Side-chain chemistry of a nanobody against a YCII-related protein

The site on this YCII-related domain-containing protein from Parvularcula posed a mixed chemical problem. Nonpolar side chains lay among acidic and basic ones, across helices, a strand and loops, so a binder had to cover greasy surface without stranding polar groups. All structures and outcomes here came from computation, and none was measured.

Target sequence: MPNFLLIGRDHKGKPERRAGAREAHLALAERLYAEGTLLHAGALLDEEGGMAGSVVLYRAESRETLDALLKDEPYIKANVWAEVEITEYRAAPFLTD

Starting nanobody: QVQLVESGGGLVQAGGSLRLSCAASGRTFSDYAMAWFRQAPGKEREFVAAVLGEILKFYADSVKGRFTISRDNAKNTVFLQMNSLKPEDTAVYYCAAQRRKKSSLRIGSFDYWGQGTQVTVSS

The two are predicted to dock like this:
Amino acid sequence: MPNFLLIGRDHKGKPERRAGAREAHLALAERLYAEGTLLHAGALLDEEGGMAGSVVLYRAESRETLDALLKDEPYIKANVWAEVEITEYRAAPFLTD
Amino acid sequence: QVQLVESGGGLVQAGGSLRLSCAASGRTFSDYAMAWFRQAPGKEREFVAAVLGEILKFYADSVKGRFTISRDNAKNTVFLQMNSLKPEDTAVYYCAAQRRKKSSLRIGSFDYWGQGTQVTVSS
């Protein structure tokens, strides 16, 4: 089953958007993790150690399946990310035991 | 492998509306993520809106709530409905495409570009 890497980078000067959506974002992320759909997630930090972006690793049957999941993503709904990149991902062999 | 042609630009009063169209030719329109960018005089080309795949839509802050991107795969066309236009929306609007499987909102990720259509919003 393919893996997909999402990298989001926040709008400059709008920390309230991430803060306001974070509870819902984490709730969705925990559910997807329990289902095996989210494999890893974390915040990208700025020079001050504040959260300024996201990295999320998904496992989904297709890009279409991933896009449907992302429609519910609170950070997309709240326009947290100014930049988004989605690409297929393959883990190094020793990490796939 | 896709050619893009924009239309629907023109002169409009502030508060007015325009609908831009981008006709795509070539193979497999459904395989492309589609976007609109714009470039105002003396400024860099900037992101306006994108539809990644069929349903996942993104908007620049300056246009969210006023502009709507949509696509019609049967007609190989992407649209930008622009409402509540402001003078600062004056720009050349470009349609752009990239392969959907790997997609990004970064301008450098779009491989195919139209010629642009001028939108002028007067006060």

Residues are numbered sequentially along each chain, not by an antibody scheme. Each round made one substitution in the running best, initially the starting nanobody.

The first round changed arginine 100 to serine in CDR3, and predicted binding stayed about the same. Serine gave up the packing and salt bridge with target Glu64 but kept the backbone hydrogen bond to target Arg63. The salt bridge seemed dispensable, though the substitution was not adopted.

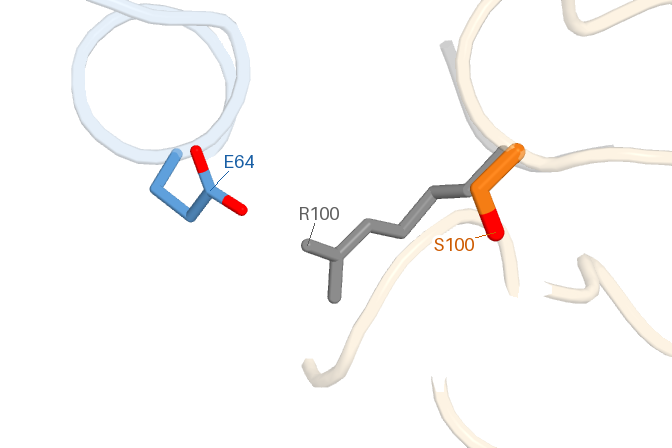
Arginine 100 to serine near target Glu64, with the old side chain gray, the new one orange and target residues blue. Dashes in these pictures mark polar contacts in a single prediction; the text follows the consensus of the predictions, so the two can differ.

Changing lysine 57 to leucine in CDR2 left the ranking essentially level. Both side chains only grazed target Ile76, so the added nonpolar surface apparently had little to cover. Lysine stayed.

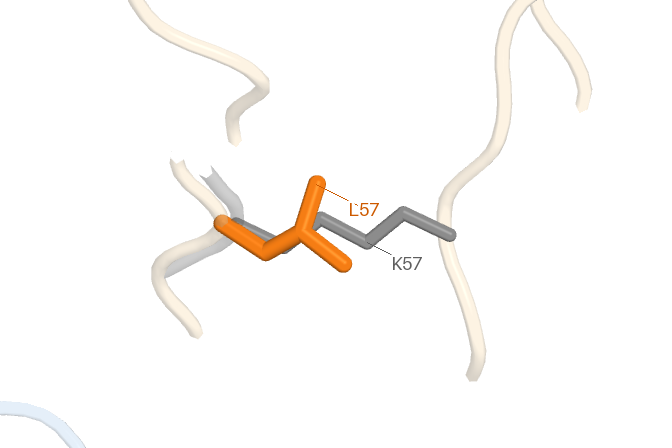
Lysine 57 to leucine, with no target residue close enough to draw.

Glycine 53 to tyrosine, also in CDR2, was predicted to bind worse. Glycine had just brushed target Asp67, and the variant could not be placed reliably. The ring may have lacked room, or the loop may have needed glycine's flexibility.

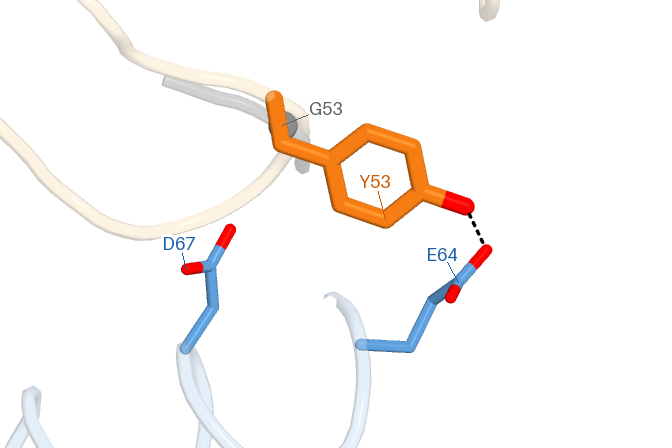
Glycine 53 to tyrosine, with target Glu64 and Asp67.

Serine 104 to threonine in CDR3 ranked lower. Serine had rested against target Glu85, and the variant gave no dependable pose. Even an extra methyl group may have been awkward beside the target's strand.

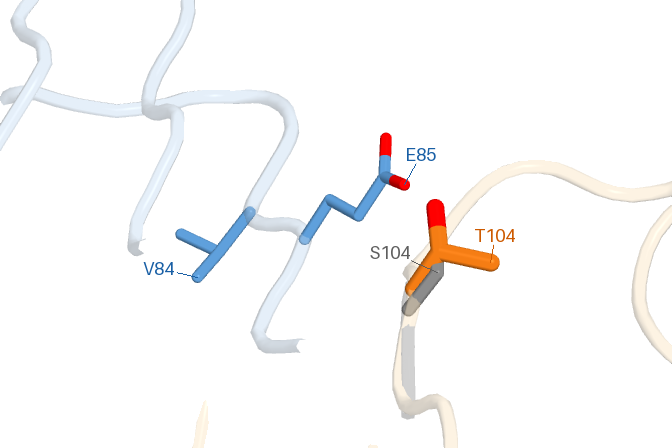
Serine 104 to threonine, with target Val84 and Glu85.

Replacing phenylalanine 58 with isoleucine in CDR2 was expected to reduce affinity sharply. The ring had lain against target Ile76 and Val84. The variant's pose was uncertain, but a smaller, branched side chain plausibly failed to span that nonpolar patch.

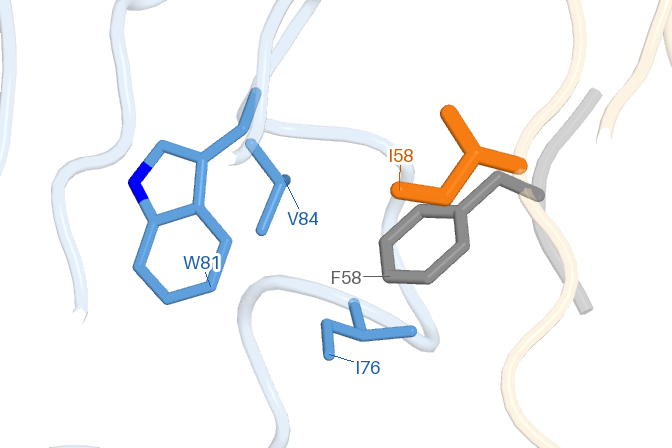
Phenylalanine 58 to isoleucine, with target Ile76, Trp81 and Val84.

Leucine 52 to tyrosine in CDR2 was expected to enhance affinity. Leucine had scarcely reached target Arg63 and Asp67, whereas tyrosine packed against Arg63, probably helped by its longer, flat side chain. Binder Ile55 gained contact with target Ala68, and binder Arg100 formed a salt bridge with target Asp67, although it also neared the like-charged Arg63. This became the running best.

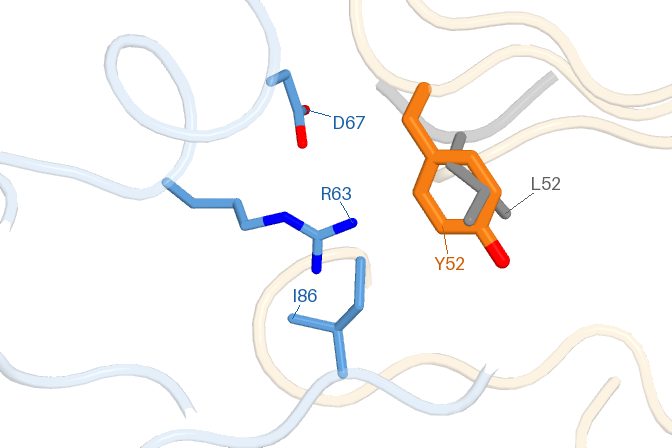
Leucine 52 to tyrosine, with target Arg63, Asp67 and Ile86.

With leucine 56 changed to isoleucine in CDR2, the design ranked far lower. Leucine had packed against Asp67 and Leu70 on a target helix, and its isomer yielded no trustworthy pose. Since the two are equally large and similarly greasy, the position of the branch probably mattered.

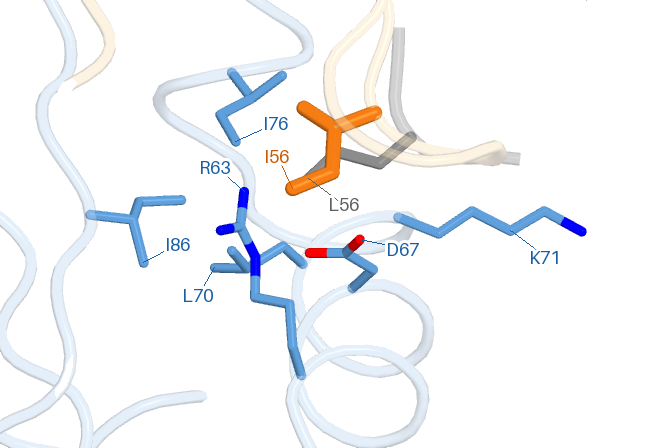
Leucine 56 to isoleucine, with target residues including Asp67, Leu70 and Ile76.

Arginine 100 to alanine made little difference to predicted binding. The backbone hydrogen bond to target Arg63 survived, while the salt bridges from this position to target Asp67 and from binder Lys101 to target Glu88 disappeared. Relief of the repulsion with Arg63 may have offset those losses. Arginine was retained.

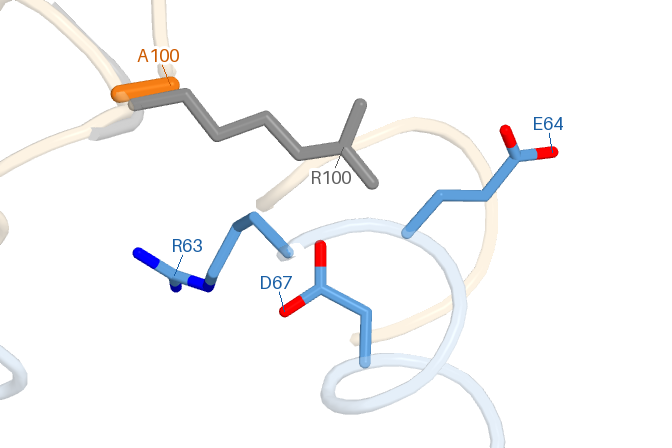
Arginine 100 to alanine, with target Arg63, Glu64 and Asp67.

Leucine 105 to glutamine in CDR3 was predicted to bind better, and the pose shifted. Leucine had packed on target Val84 and paired with its backbone. Glutamine paired with the backbone of target Ala82 instead, packed against Ala82 and His11, and hydrogen bonded to His11, Asn79 and the Trp81 backbone. Its amide, both donor and acceptor, seemed suited to this polar corner.

Binder Tyr52 now lay against target Val84 and Ile86 and hydrogen bonded to the Ile86 backbone. Binder Asp61 and Lys64 lost contacts with target Asn79, and binder Arg100 lost its bond to target Arg63. The gain may therefore have reflected the whole rearrangement. Glutamine was carried forward.

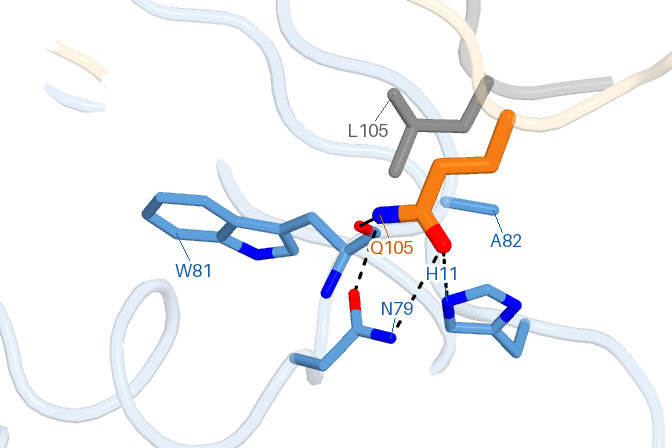
Leucine 105 to glutamine, the old binder laid onto the new pose, with target His11, Asn79, Trp81 and Ala82.

Lysine 57 to alanine ranked higher and joined the running best. The contacts did not explain why, since alanine, like lysine, hardly met target Ile76. Elsewhere, binder Glu54 approached the like-charged target Glu64, binder Gln105 lost its bond to the target's Trp81 backbone, and binder Arg106 stopped packing on target Glu83.

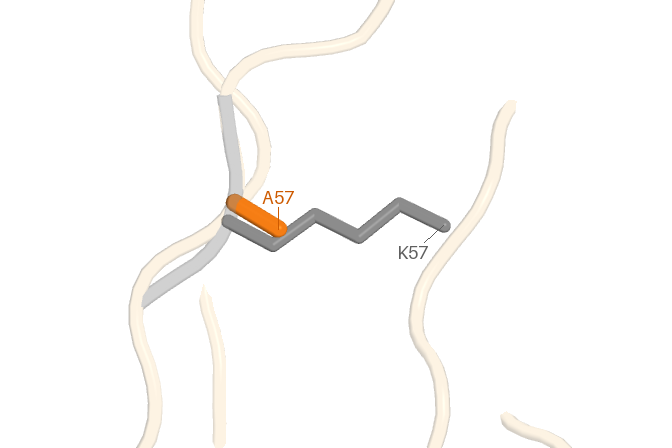
Lysine 57 to alanine, with no target residue within drawing range.

Lysine 101 to leucine in CDR3 was predicted to bind much worse. Lysine had only skimmed target Glu85, leucine merely skimmed target Ile86, Thr87 and Glu88, and binder Tyr52 lost its packing on Glu85. A positive charge may have suited this acidic stretch even without a steady salt bridge.

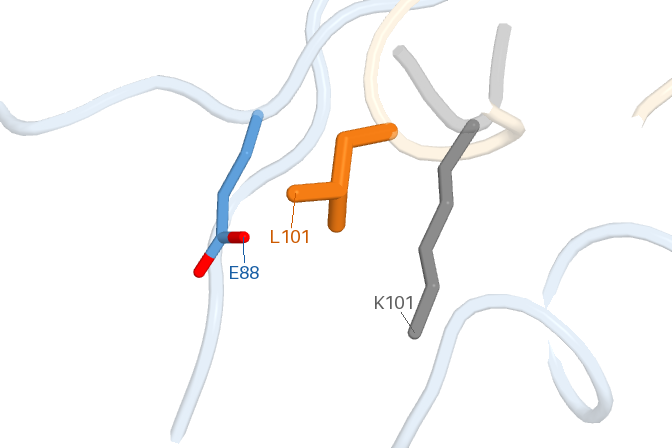
Lysine 101 to leucine, the old binder laid onto the new pose, with target Glu88.

A large reduction in affinity was expected for arginine 99 to aspartate in CDR3. Neither residue held a steady target contact, but binder Tyr52 lost its packing on target Val84 and Glu85 and its bond to Ile86. Renewed contacts from binder Asp61 and Lys64 to target Asn79 did not compensate. The charge reversal may have acted indirectly, through loop shape or long-range repulsion.

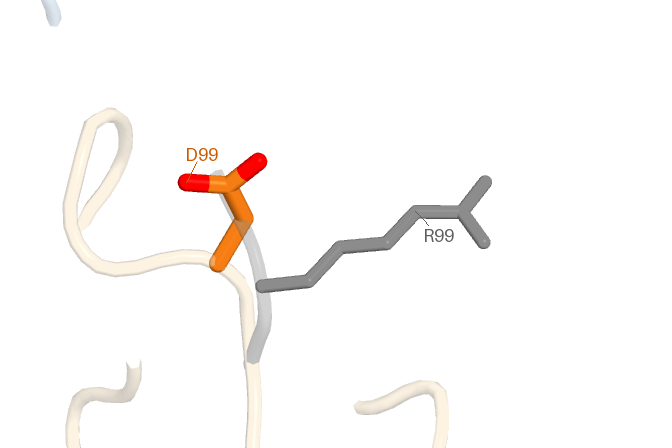
Arginine 99 to aspartate, the old binder laid onto the new pose, with no target residue near enough to show.

Arginine 100 to alanine, tried again on the current running best, ranked far lower. Arginine had no steady target contact by then, and alanine restored the backbone bond to target Arg63. However, binder Tyr52 moved its hydrogen bond from target Ile86 to Val84, and binder Leu56 traded target Ile76 for Lys71. A substitution tolerated in the earlier pose apparently unsettled the newer one.

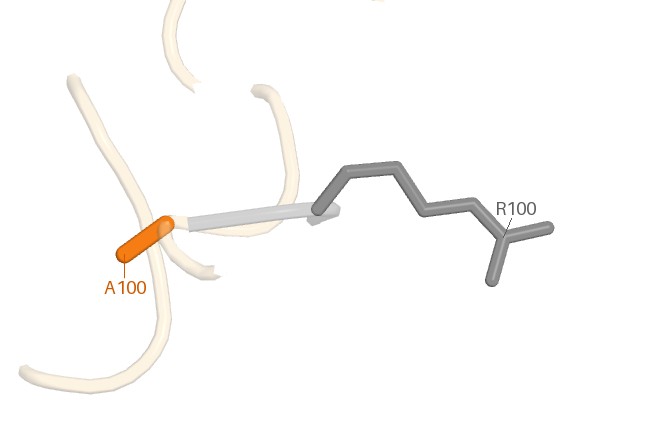
Arginine 100 to alanine, the old binder laid onto the new pose, with no target residue close enough to draw.

Reverting tyrosine 52 to leucine was expected to reduce affinity greatly. Tyrosine had covered target Val84, Glu85 and Ile86 and bonded to the Ile86 backbone, whereas leucine made only glancing contacts. This supported a role for the ring and hydroxyl, without separating the two.

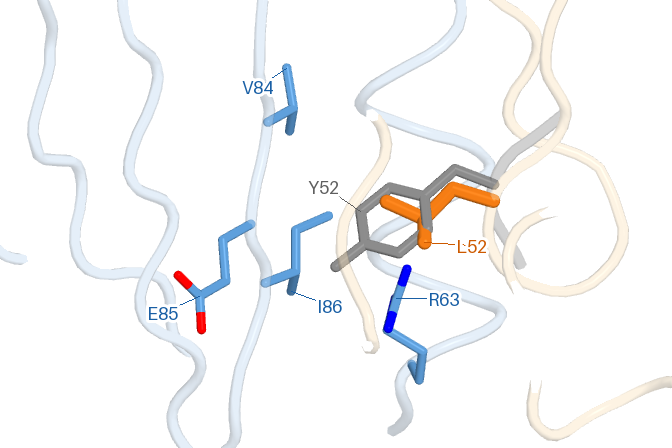
Tyrosine 52 to leucine, with target Arg63, Val84, Glu85 and Ile86.

Isoleucine 107 to proline in CDR3 ranked about level with the running best and was not kept. Neither residue steadily touched the target, and the loop seemed to tolerate proline's constraint.

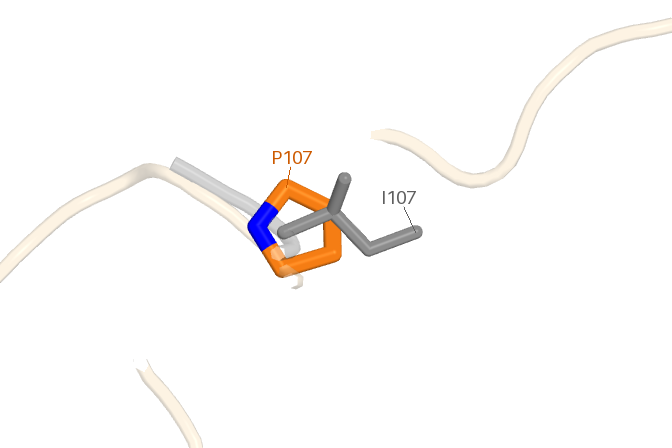
Isoleucine 107 to proline, with no target residue within drawing range.

Phenylalanine 58 to tyrosine was predicted to bind far worse. Packing on target Ile76 and Val84 persisted, so the contacts offered no clear cause. One possibility was that the hydroxyl lost water without finding a partner.

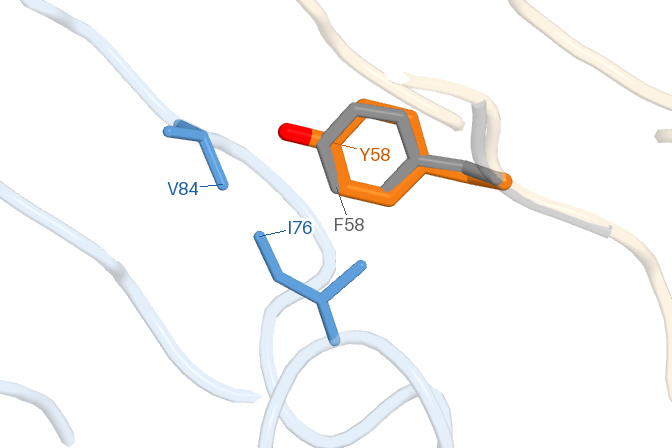
Phenylalanine 58 to tyrosine, with target Ile76 and Val84.

Serine 104 to leucine ranked much lower. Serine had been in faint contact with target Ala82 and Glu83, and the variant had no reliable pose. Together with threonine, this suggested that the position favored a small side chain.

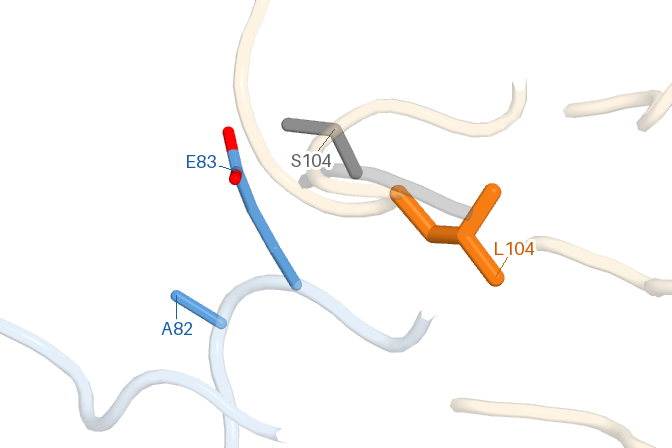
Serine 104 to leucine, the variant laid onto the earlier pose, with target Ala82 and Glu83.

Exchanging phenylalanine 58 for tryptophan was expected to reduce affinity. The larger ring kept target Ile76 and Val84 and reached Asn79, and binder Gln105 regained its bond to target Trp81. Binder Leu56, however, shifted from target Ile76 to Lys71, perhaps crowded by the added bulk.

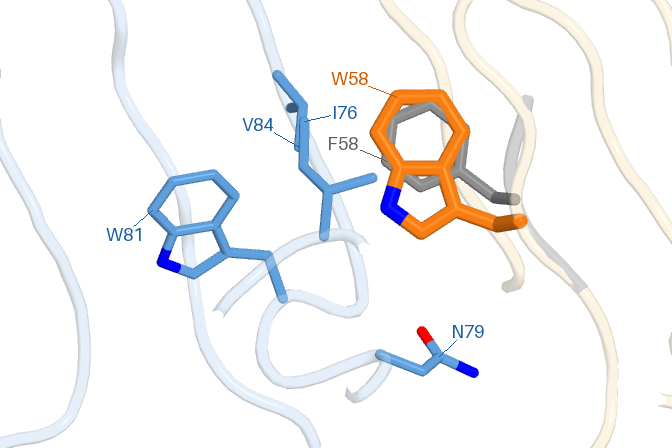
Phenylalanine 58 to tryptophan, with target Ile76, Asn79, Trp81 and Val84.

Tyrosine 52 to serine was predicted to bind worse. Serine hydrogen bonded to target Arg63 but gave up the contacts along target Val84 to Ile86. A hydroxyl on so short a side chain apparently could not stand in for tyrosine.

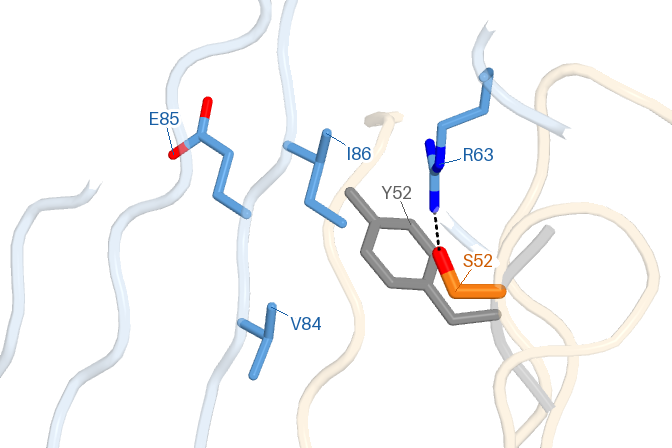
Tyrosine 52 to serine, with target Arg63, Val84, Glu85 and Ile86.

The best design overall combined leucine 52 to tyrosine, leucine 105 to glutamine and lysine 57 to alanine. It ranked far higher than the start, and its interface was predicted with moderate confidence.

Final nanobody: QVQLVESGGGLVQAGGSLRLSCAASGRTFSDYAMAWFRQAPGKEREFVAAVYGEILAFYADSVKGRFTISRDNAKNTVFLQMNSLKPEDTAVYYCAAQRRKKSSQRIGSFDYWGQGTQVTVSS

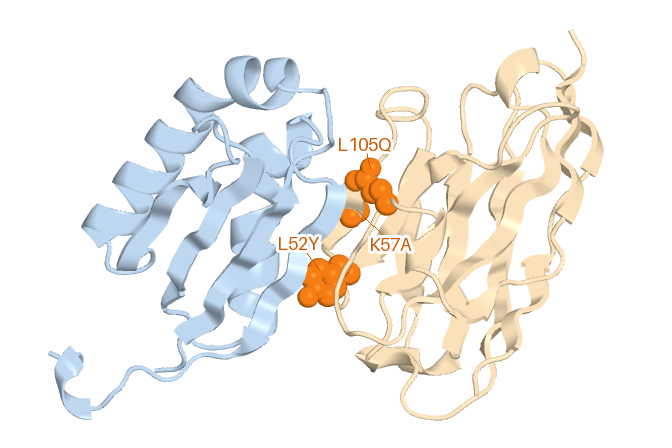
The final complex, with the target pale blue, the binder pale orange and side chains that differ from the start as orange spheres.

For this target, the predictions favored closely fitted nonpolar side chains in CDR2: phenylalanine at 58 over target Ile76 and Val84, and leucine at 56 against target Leu70 and Ile76. They also favored tyrosine at 52 along the target's strand, glutamine at 105 bonding to target His11 and Asn79, and alanine at 57 for unclear reasons. Backbone pairing by binder Ser103 and Gln105, and salt bridges from binder Lys102 and Arg106 to target Glu83 and from binder Asp61 to target Arg17, supported the modelled interface, though their contributions were not isolated.

The predictions disfavored added bulk at binder positions 53 and 104, and even close chemical relatives at 56 and 58. In the final pose they also disfavored replacing the basic residues at binder positions 99 to 101, despite how little these touched the target.